The target was the hybrid sensory histidine kinase BarA from Bythopirellula, or possibly a single domain of it.

Target sequence: MQVSQTLQPIYSVFGDNPNLAELVEIFVSELPQRVETLQSHAEVEDWESLSRVAHQLNGNASSYGFPQLSTLAARIEYACRGENSSDEILRSLDNFVEQCELVRAGAAA

The site was largely helical. It offered nonpolar surface at F14, L20, L23, I26 and Y64, polar groups at N17, N19, Q56, N60 and S63, and charges at E22, E30 and R34. The binder was a 66-residue miniprotein that met this surface mainly with its first two helices.

Starting sequence: SGYRERLRIARRTIERLMDEDPEAIEMLASISRNELLDVDPDLDPEERARIRAMTPEEIAAYIRSL

Co-folded model of the target and the binder:
């Protein structure tokens, strides 16, 4: 069976823990707004703010059980701090946004 | 917005679980620390360090005091 990362829904590693499910659901519901915040900073080339929000997302995605998002947020954060072109930073952001579209609350079936 | 709701849920859940799910309690504490540190960028360094060092019980008490 072939499974593409871009086609597979992403669930929290804690999605089937009833003690954490409500918080995971809230995090997922707020993720579009966090994406909009990242995109707004990138649009005006405010790399410092982009890096700061990406840093927060790195920690939060990890805590809510989304290591795939945490890895991608870290890439944005570090791209902003390095000697990378704006194109490289924007690619890291696009990768993060694409994966956020696959994120779901709940647990895999 | 939603950070207050997340903190309330985390506090209630930590208090309800007691010792029954240590992994969930540790993750709830981590979520709460991140929220508290993120919501106020002007926290002085000593308070940031204090929040980072809090146990789950201390986090629940701290949130209750807000």
């Amino acid at each position: 069976m072939q499974v593409s990362q871009t086609l597979q829904p992403i669930y929290s590693v804690f999605g089937d823990n009833p003690n954490l499910a409500e918080l995971v659901e809230i995090f997922v519901s707020e993720l579009p707004q966090r994406v909009e915040t990242l995109q707004s900073h990138a649009e005006v080339e405010d790399w410092e703010s982009l890096s700061r929000v990406a840093h927060q997302l790195n920690g939060n995605a990890s805590s809510y059980g989304f290591p795939q998002l945490s890895t991608l947020a870290a890439r944005i954060e570090y791209a902003c701090r390095g000697e990378n072109s704006s194109d490289e930073i924007l690619r890291s952001l696009d990768n993060f946004v694409e994966q956020c579209e696959l994120v779901r609350a709940g647990a895999a079936a | 917005s939603g950070y207050r709701e997340r903190l309330r849920i985390a506090r209630r859940t930590i208090e309800r679980l007691m010792d029954e799910d240590p992994e969930a309690i540790e993750m709830l504490a981590s979520i709460s620390r991140n929220e508290l540190l993120d919501v106020d960028p002007d926290l002085d360094p000593e308070e940031r360090a204090r929040i980072r060092a809090m146990t789950p019980e201390e986090i629940a008490a701290y949130i209750r005091s807000l």

All structures and outcomes were computed, and none was confirmed by experiment. Each round mutated the best design so far, called the template, and was judged against it. Mutations always refer to the binder.

## Round 1

N34→S, in helix 2, left predicted binding equivalent to the template's. Asparagine had hydrogen-bonded to target S63, whereas the shorter serine bonded to target N60. Polar contacts were traded rather than simply added, and the mutation was set aside.

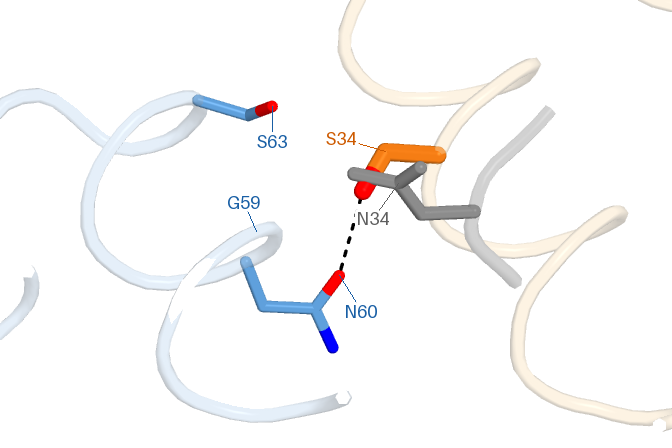
N34→S beside target G59, N60 and S63, with the old side chain gray, the new one orange and target residues blue. In every panel, a dashed line is a polar contact in that particular model; the description keeps to bonds found in a majority of the models.

## Round 2

The variant combining N34→S with D38→N was predicted to bind more strongly, and became the template. In helix 2, D38 had only rested against target Q56; asparagine added hydrogen bonds to the Q56 backbone and to target N60. An amide can donate hydrogen bonds where a carboxylate cannot. Since serine alone had been neutral, the gain probably came from N38, at least alongside S34.

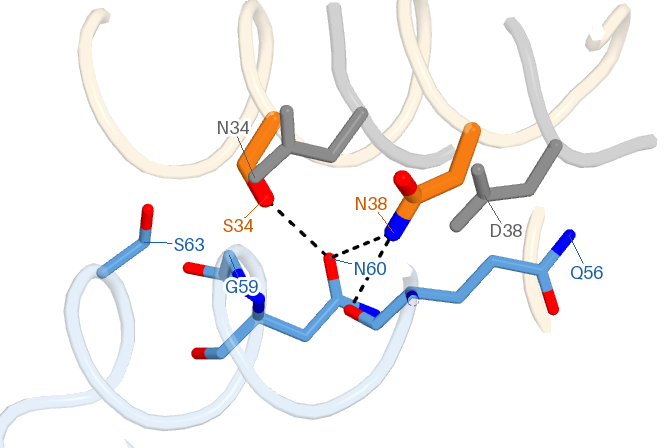
N34→S and D38→N with target Q56, G59, N60 and S63.

## Round 3

Under D21→H and S34→T, predicted binding was far worse. Loop residue D21 had hydrogen-bonded to target N19, and S34 to target N60. The variant could not be placed reliably, so either the imidazole or threonine's extra methyl might have been responsible. Both were discarded.

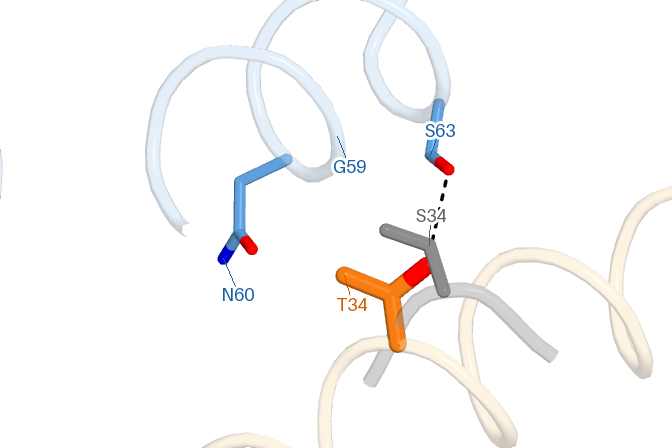
S34→T near target G59, N60 and S63.

## Round 4

M27→A gave a far stronger predicted binder, which replaced the template. This helix 2 position lay against target F14 and L20 both before and after, so the contacts did not explain the gain. Possibly a methyl group fitted this nonpolar patch more comfortably than a long, flexible chain.

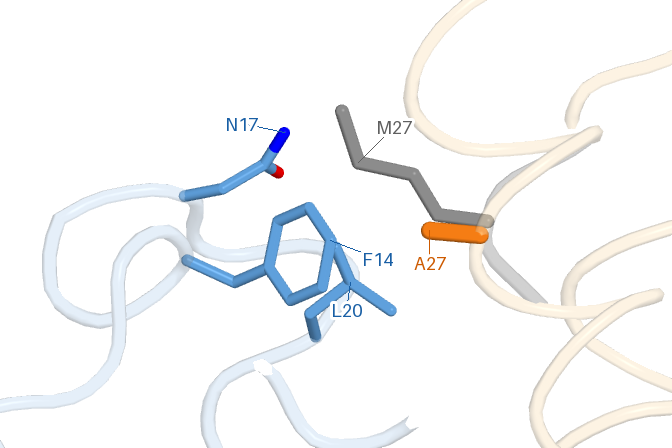
M27→A with target F14, N17 and L20.

## Round 5

With A27→G and E35→Y, the binder was expected to bind far worse. In helix 2, A27 had touched target F14 and L20, while E35 had hydrogen-bonded to target Y64. No dependable complex emerged, and this round could not separate the lost methyl from the lost carboxylate. The template stood.

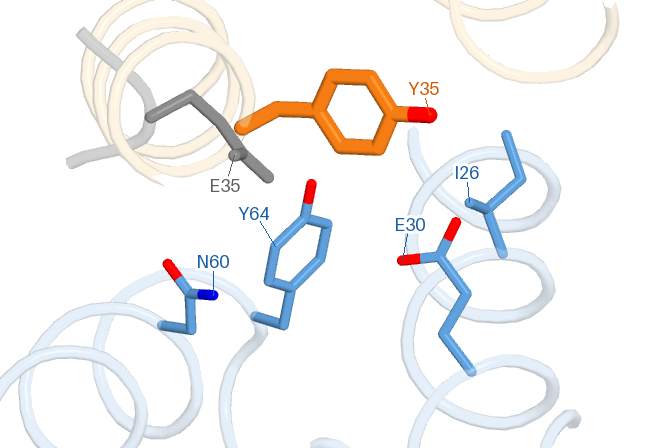
E35→Y among target I26, E30, N60 and Y64.

## Round 6

Taken alone, N38→H appeared to disfavor binding in the model. Histidine still lay against target Q56, and its main chain still bonded to that residue, but the hydrogen bonds to the Q56 backbone and to target N60 disappeared. The ring probably could not reproduce the amide's geometry, and N38 was retained.

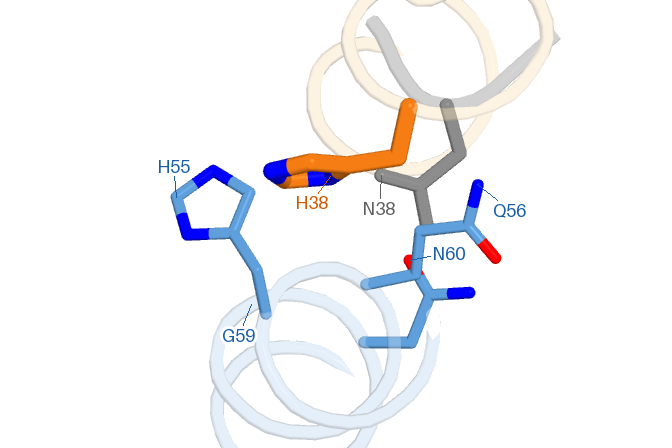
N38→H beside target H55, Q56, G59 and N60.

## Round 7

E35→D weakened predicted binding. Aspartate kept the hydrogen bond to target Y64, packed against it and added a bond to target N60. However, binder S34 lost its bond to the target G59 backbone, and the main chain of binder N38 lost its bond to Q56. The shorter acid may have drawn helix 2 out of position, and glutamate was kept.

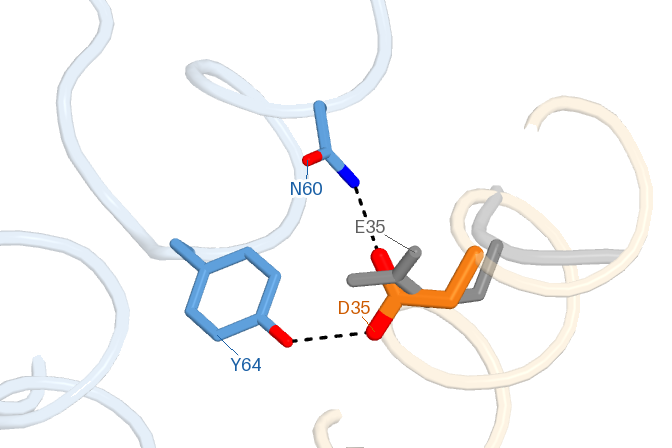
E35→D with target N60 and Y64.

## Round 8

For S30→N with R64→A, computed binding was on par with the template's. Binder position 30, in helix 2, only grazed target S63 with either side chain, and position 64, in helix 4, made no persistent contact. Both seemed peripheral, and neither mutation was kept.

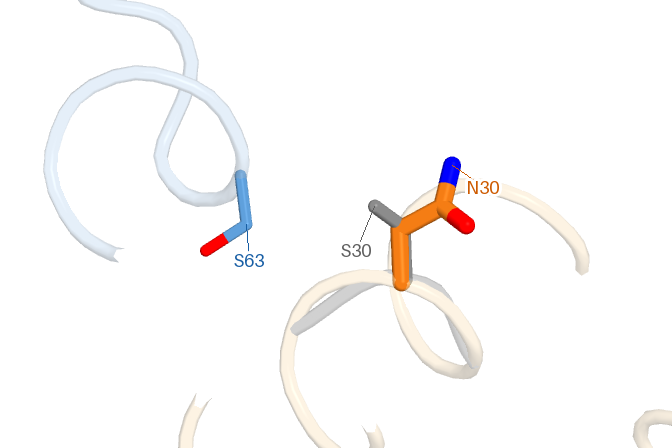
S30→N near target S63.

## Round 9

Under I9→V and S30→A, modelled binding was far worse, and the pair was rejected. In helix 1, valine still met target E22 and L23, as isoleucine had, while binder position 30 remained marginal to target S63. Looser packing by the smaller valine was a plausible cause, but the contacts did not establish it and neither mutation was isolated.

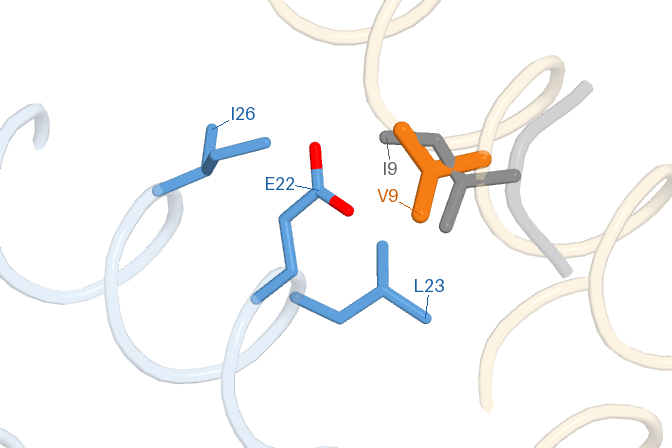
I9→V against target E22, L23 and I26.

## Round 10

The S30→R variant was no different from the template in predicted binding, and was not adopted. Like serine, arginine merely brushed target S63. Tolerance of such a large, charged residue suggested that this position had room at the edge of the interface.

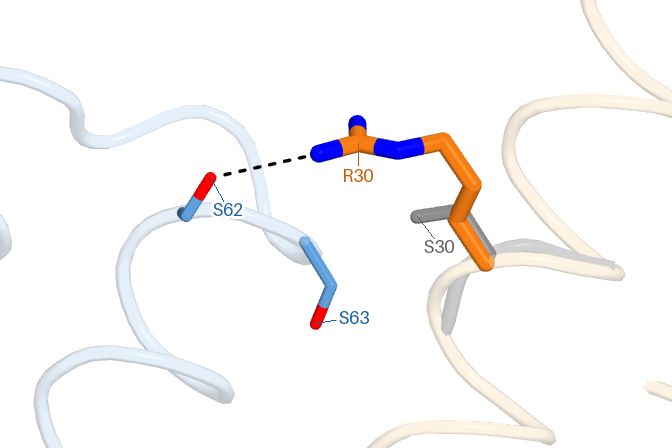
S30→R near target S62 and S63.

## Round 11

With A27→G alone, the binder was predicted to bind far worse. Glycine lost alanine's contact with target F14 and scarcely reached target L20; it also tends to destabilize helices. This mutation could therefore have sufficed for the loss in round 5. Alanine stayed, apparently balancing too much side chain against too little.

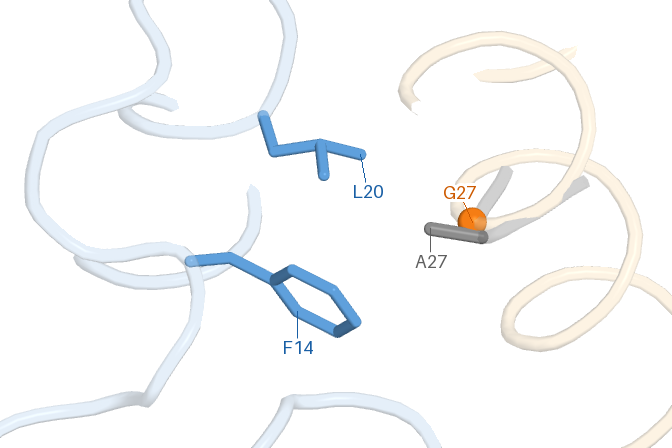
A27→G opposite target F14 and L20.

## Round 12

Together, A24→G and E35→Y appeared to disfavor modelled binding heavily. A24, in helix 2, had lightly touched target N17, N19 and L20, and E35 had bonded to target Y64. The new arrangement was too uncertain to interpret, and both were dropped. Tyrosine had again been paired with a helical glycine, leaving its own effect unknown.

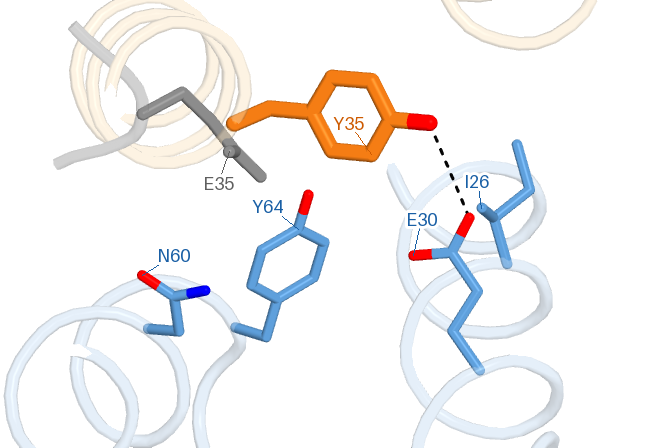
E35→Y with target I26, E30, N60 and Y64.

## Round 13

I25→V with S30→N strengthened predicted binding and supplied the new template. Binder position 25, in helix 2, had no lasting target contact either way, and N30 only skimmed target S63. An unfavorable approach of binder E5 to target E22 disappeared, but that had also happened without benefit in round 10. The contacts thus left the gain unexplained.

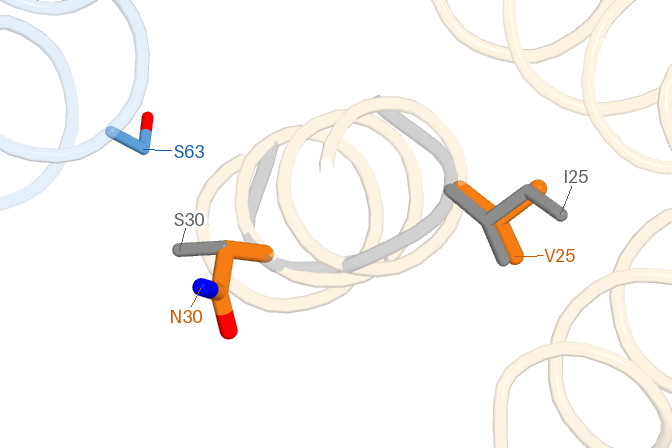
S30→N and I25→V, with target S63.

## Round 14

The variant carrying R12→E, L17→I and M18→G was computed to bind more strongly, and was carried forward. In helix 1, isoleucine packed against target N19 as leucine had, and binder T13 now joined it. Binder positions 12, in that helix, and 18, in the following loop, stayed clear of the target. A closer fit around N19 was possible, but no single mutation could be credited.

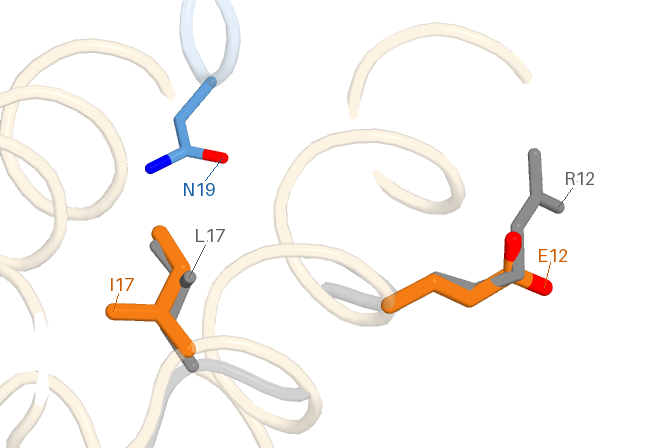
L17→I and R12→E, with target N19.

## Round 15

Under S1→E and I31→T, predicted binding was far worse. The terminal serine had hydrogen-bonded to target E30; glutamate, sharing that residue's charge, made no stable contact. In helix 2, threonine retained isoleucine's contacts with target S63 and Y64 but lost target L23. Either loss could have mattered, and both mutations were rejected.

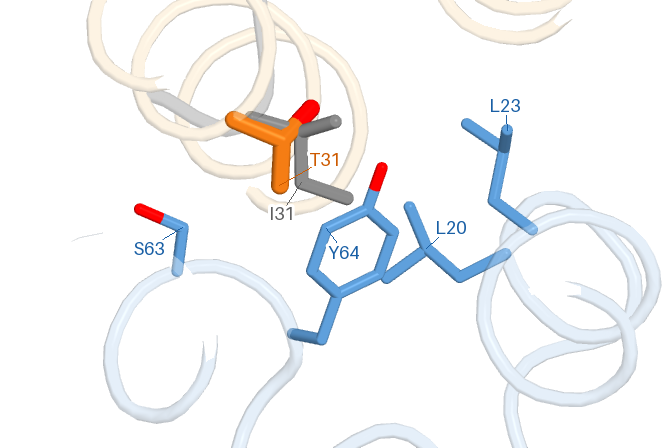
I31→T among target L20, L23, S63 and Y64.

## Round 16

The R16→L and E35→R variant was predicted to be a far weaker binder, and was discarded. R16, in helix 1, had hydrogen-bonded to target N19, which a leucine side chain cannot do. Arginine reversed the charge of the residue that had bonded to target Y64. Without a trustworthy complex, the two effects could not be separated.

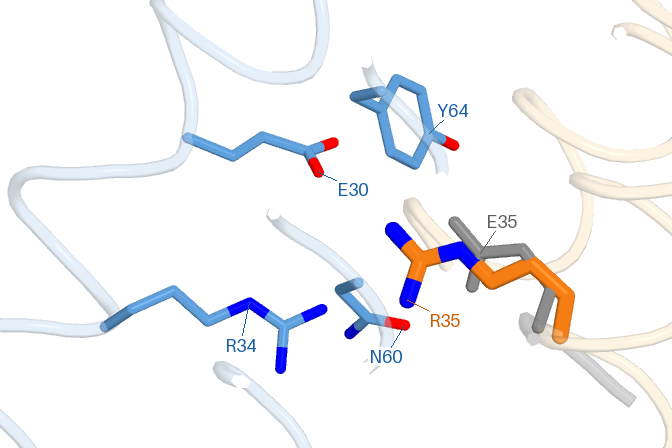
E35→R near target E30, R34, N60 and Y64.

## Round 17

With A24→G and I31→Y, the binder was expected to bind far worse, and the template stood. A24 had sat lightly against target N17, N19 and L20, while I31 had packed against target L23, S63 and Y64. No convincing placement was found. Tyrosine may have been too bulky, or glycine may have loosened helix 2.

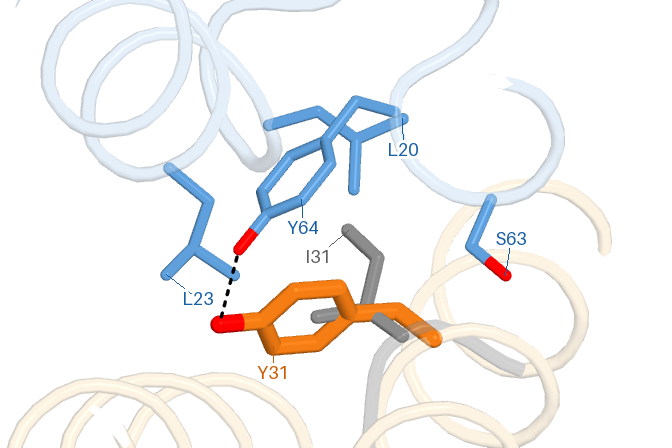
I31→Y with target L20, L23, S63 and Y64.

## The final design and the target's preferences

The best design came from round 14 and carried R12→E, L17→I, M18→G, I25→V, M27→A, S30→N, N34→S and D38→N. It had a confidently modelled interface and was predicted to bind far better than the starting design.

Final sequence: SGYRERLRIARETIERIGDEDPEAVEALANISRSELLNVDPDLDPEERARIRAMTPEEIAAYIRSL

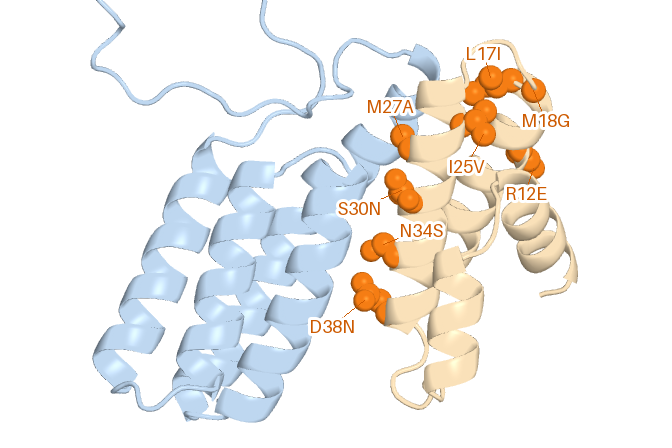
The final complex, with the target pale blue, the binder pale orange and side chains differing from the start as orange spheres.

The predictions favored a nonpolar center with closely matched side chains. The clearest preference was for alanine at binder position 27, facing target F14 and L20, over both methionine and glycine. Binder L28 covered target L20, and I9 and I31 met target L23, although these isoleucines were changed only alongside other mutations.

Around that center, the predictions favored well-placed polar groups: asparagine at binder position 38 for target Q56 and N60, accompanied by S34 for G59 and N60, and glutamate at 35 for Y64. Binder R16 and D21 hydrogen-bonded to target N19, while S1 and R6 engaged target E30, though their individual contributions were not isolated. Binder position 30 accepted varied polar residues.

The changes to avoid, on these predictions, were glycine at binder position 27, histidine at 38 and aspartate at 35. Paired mutations also counselled caution over glycine at 24, resizing the isoleucines at 9 and 31, and replacing the polar partners of target N19 and E30.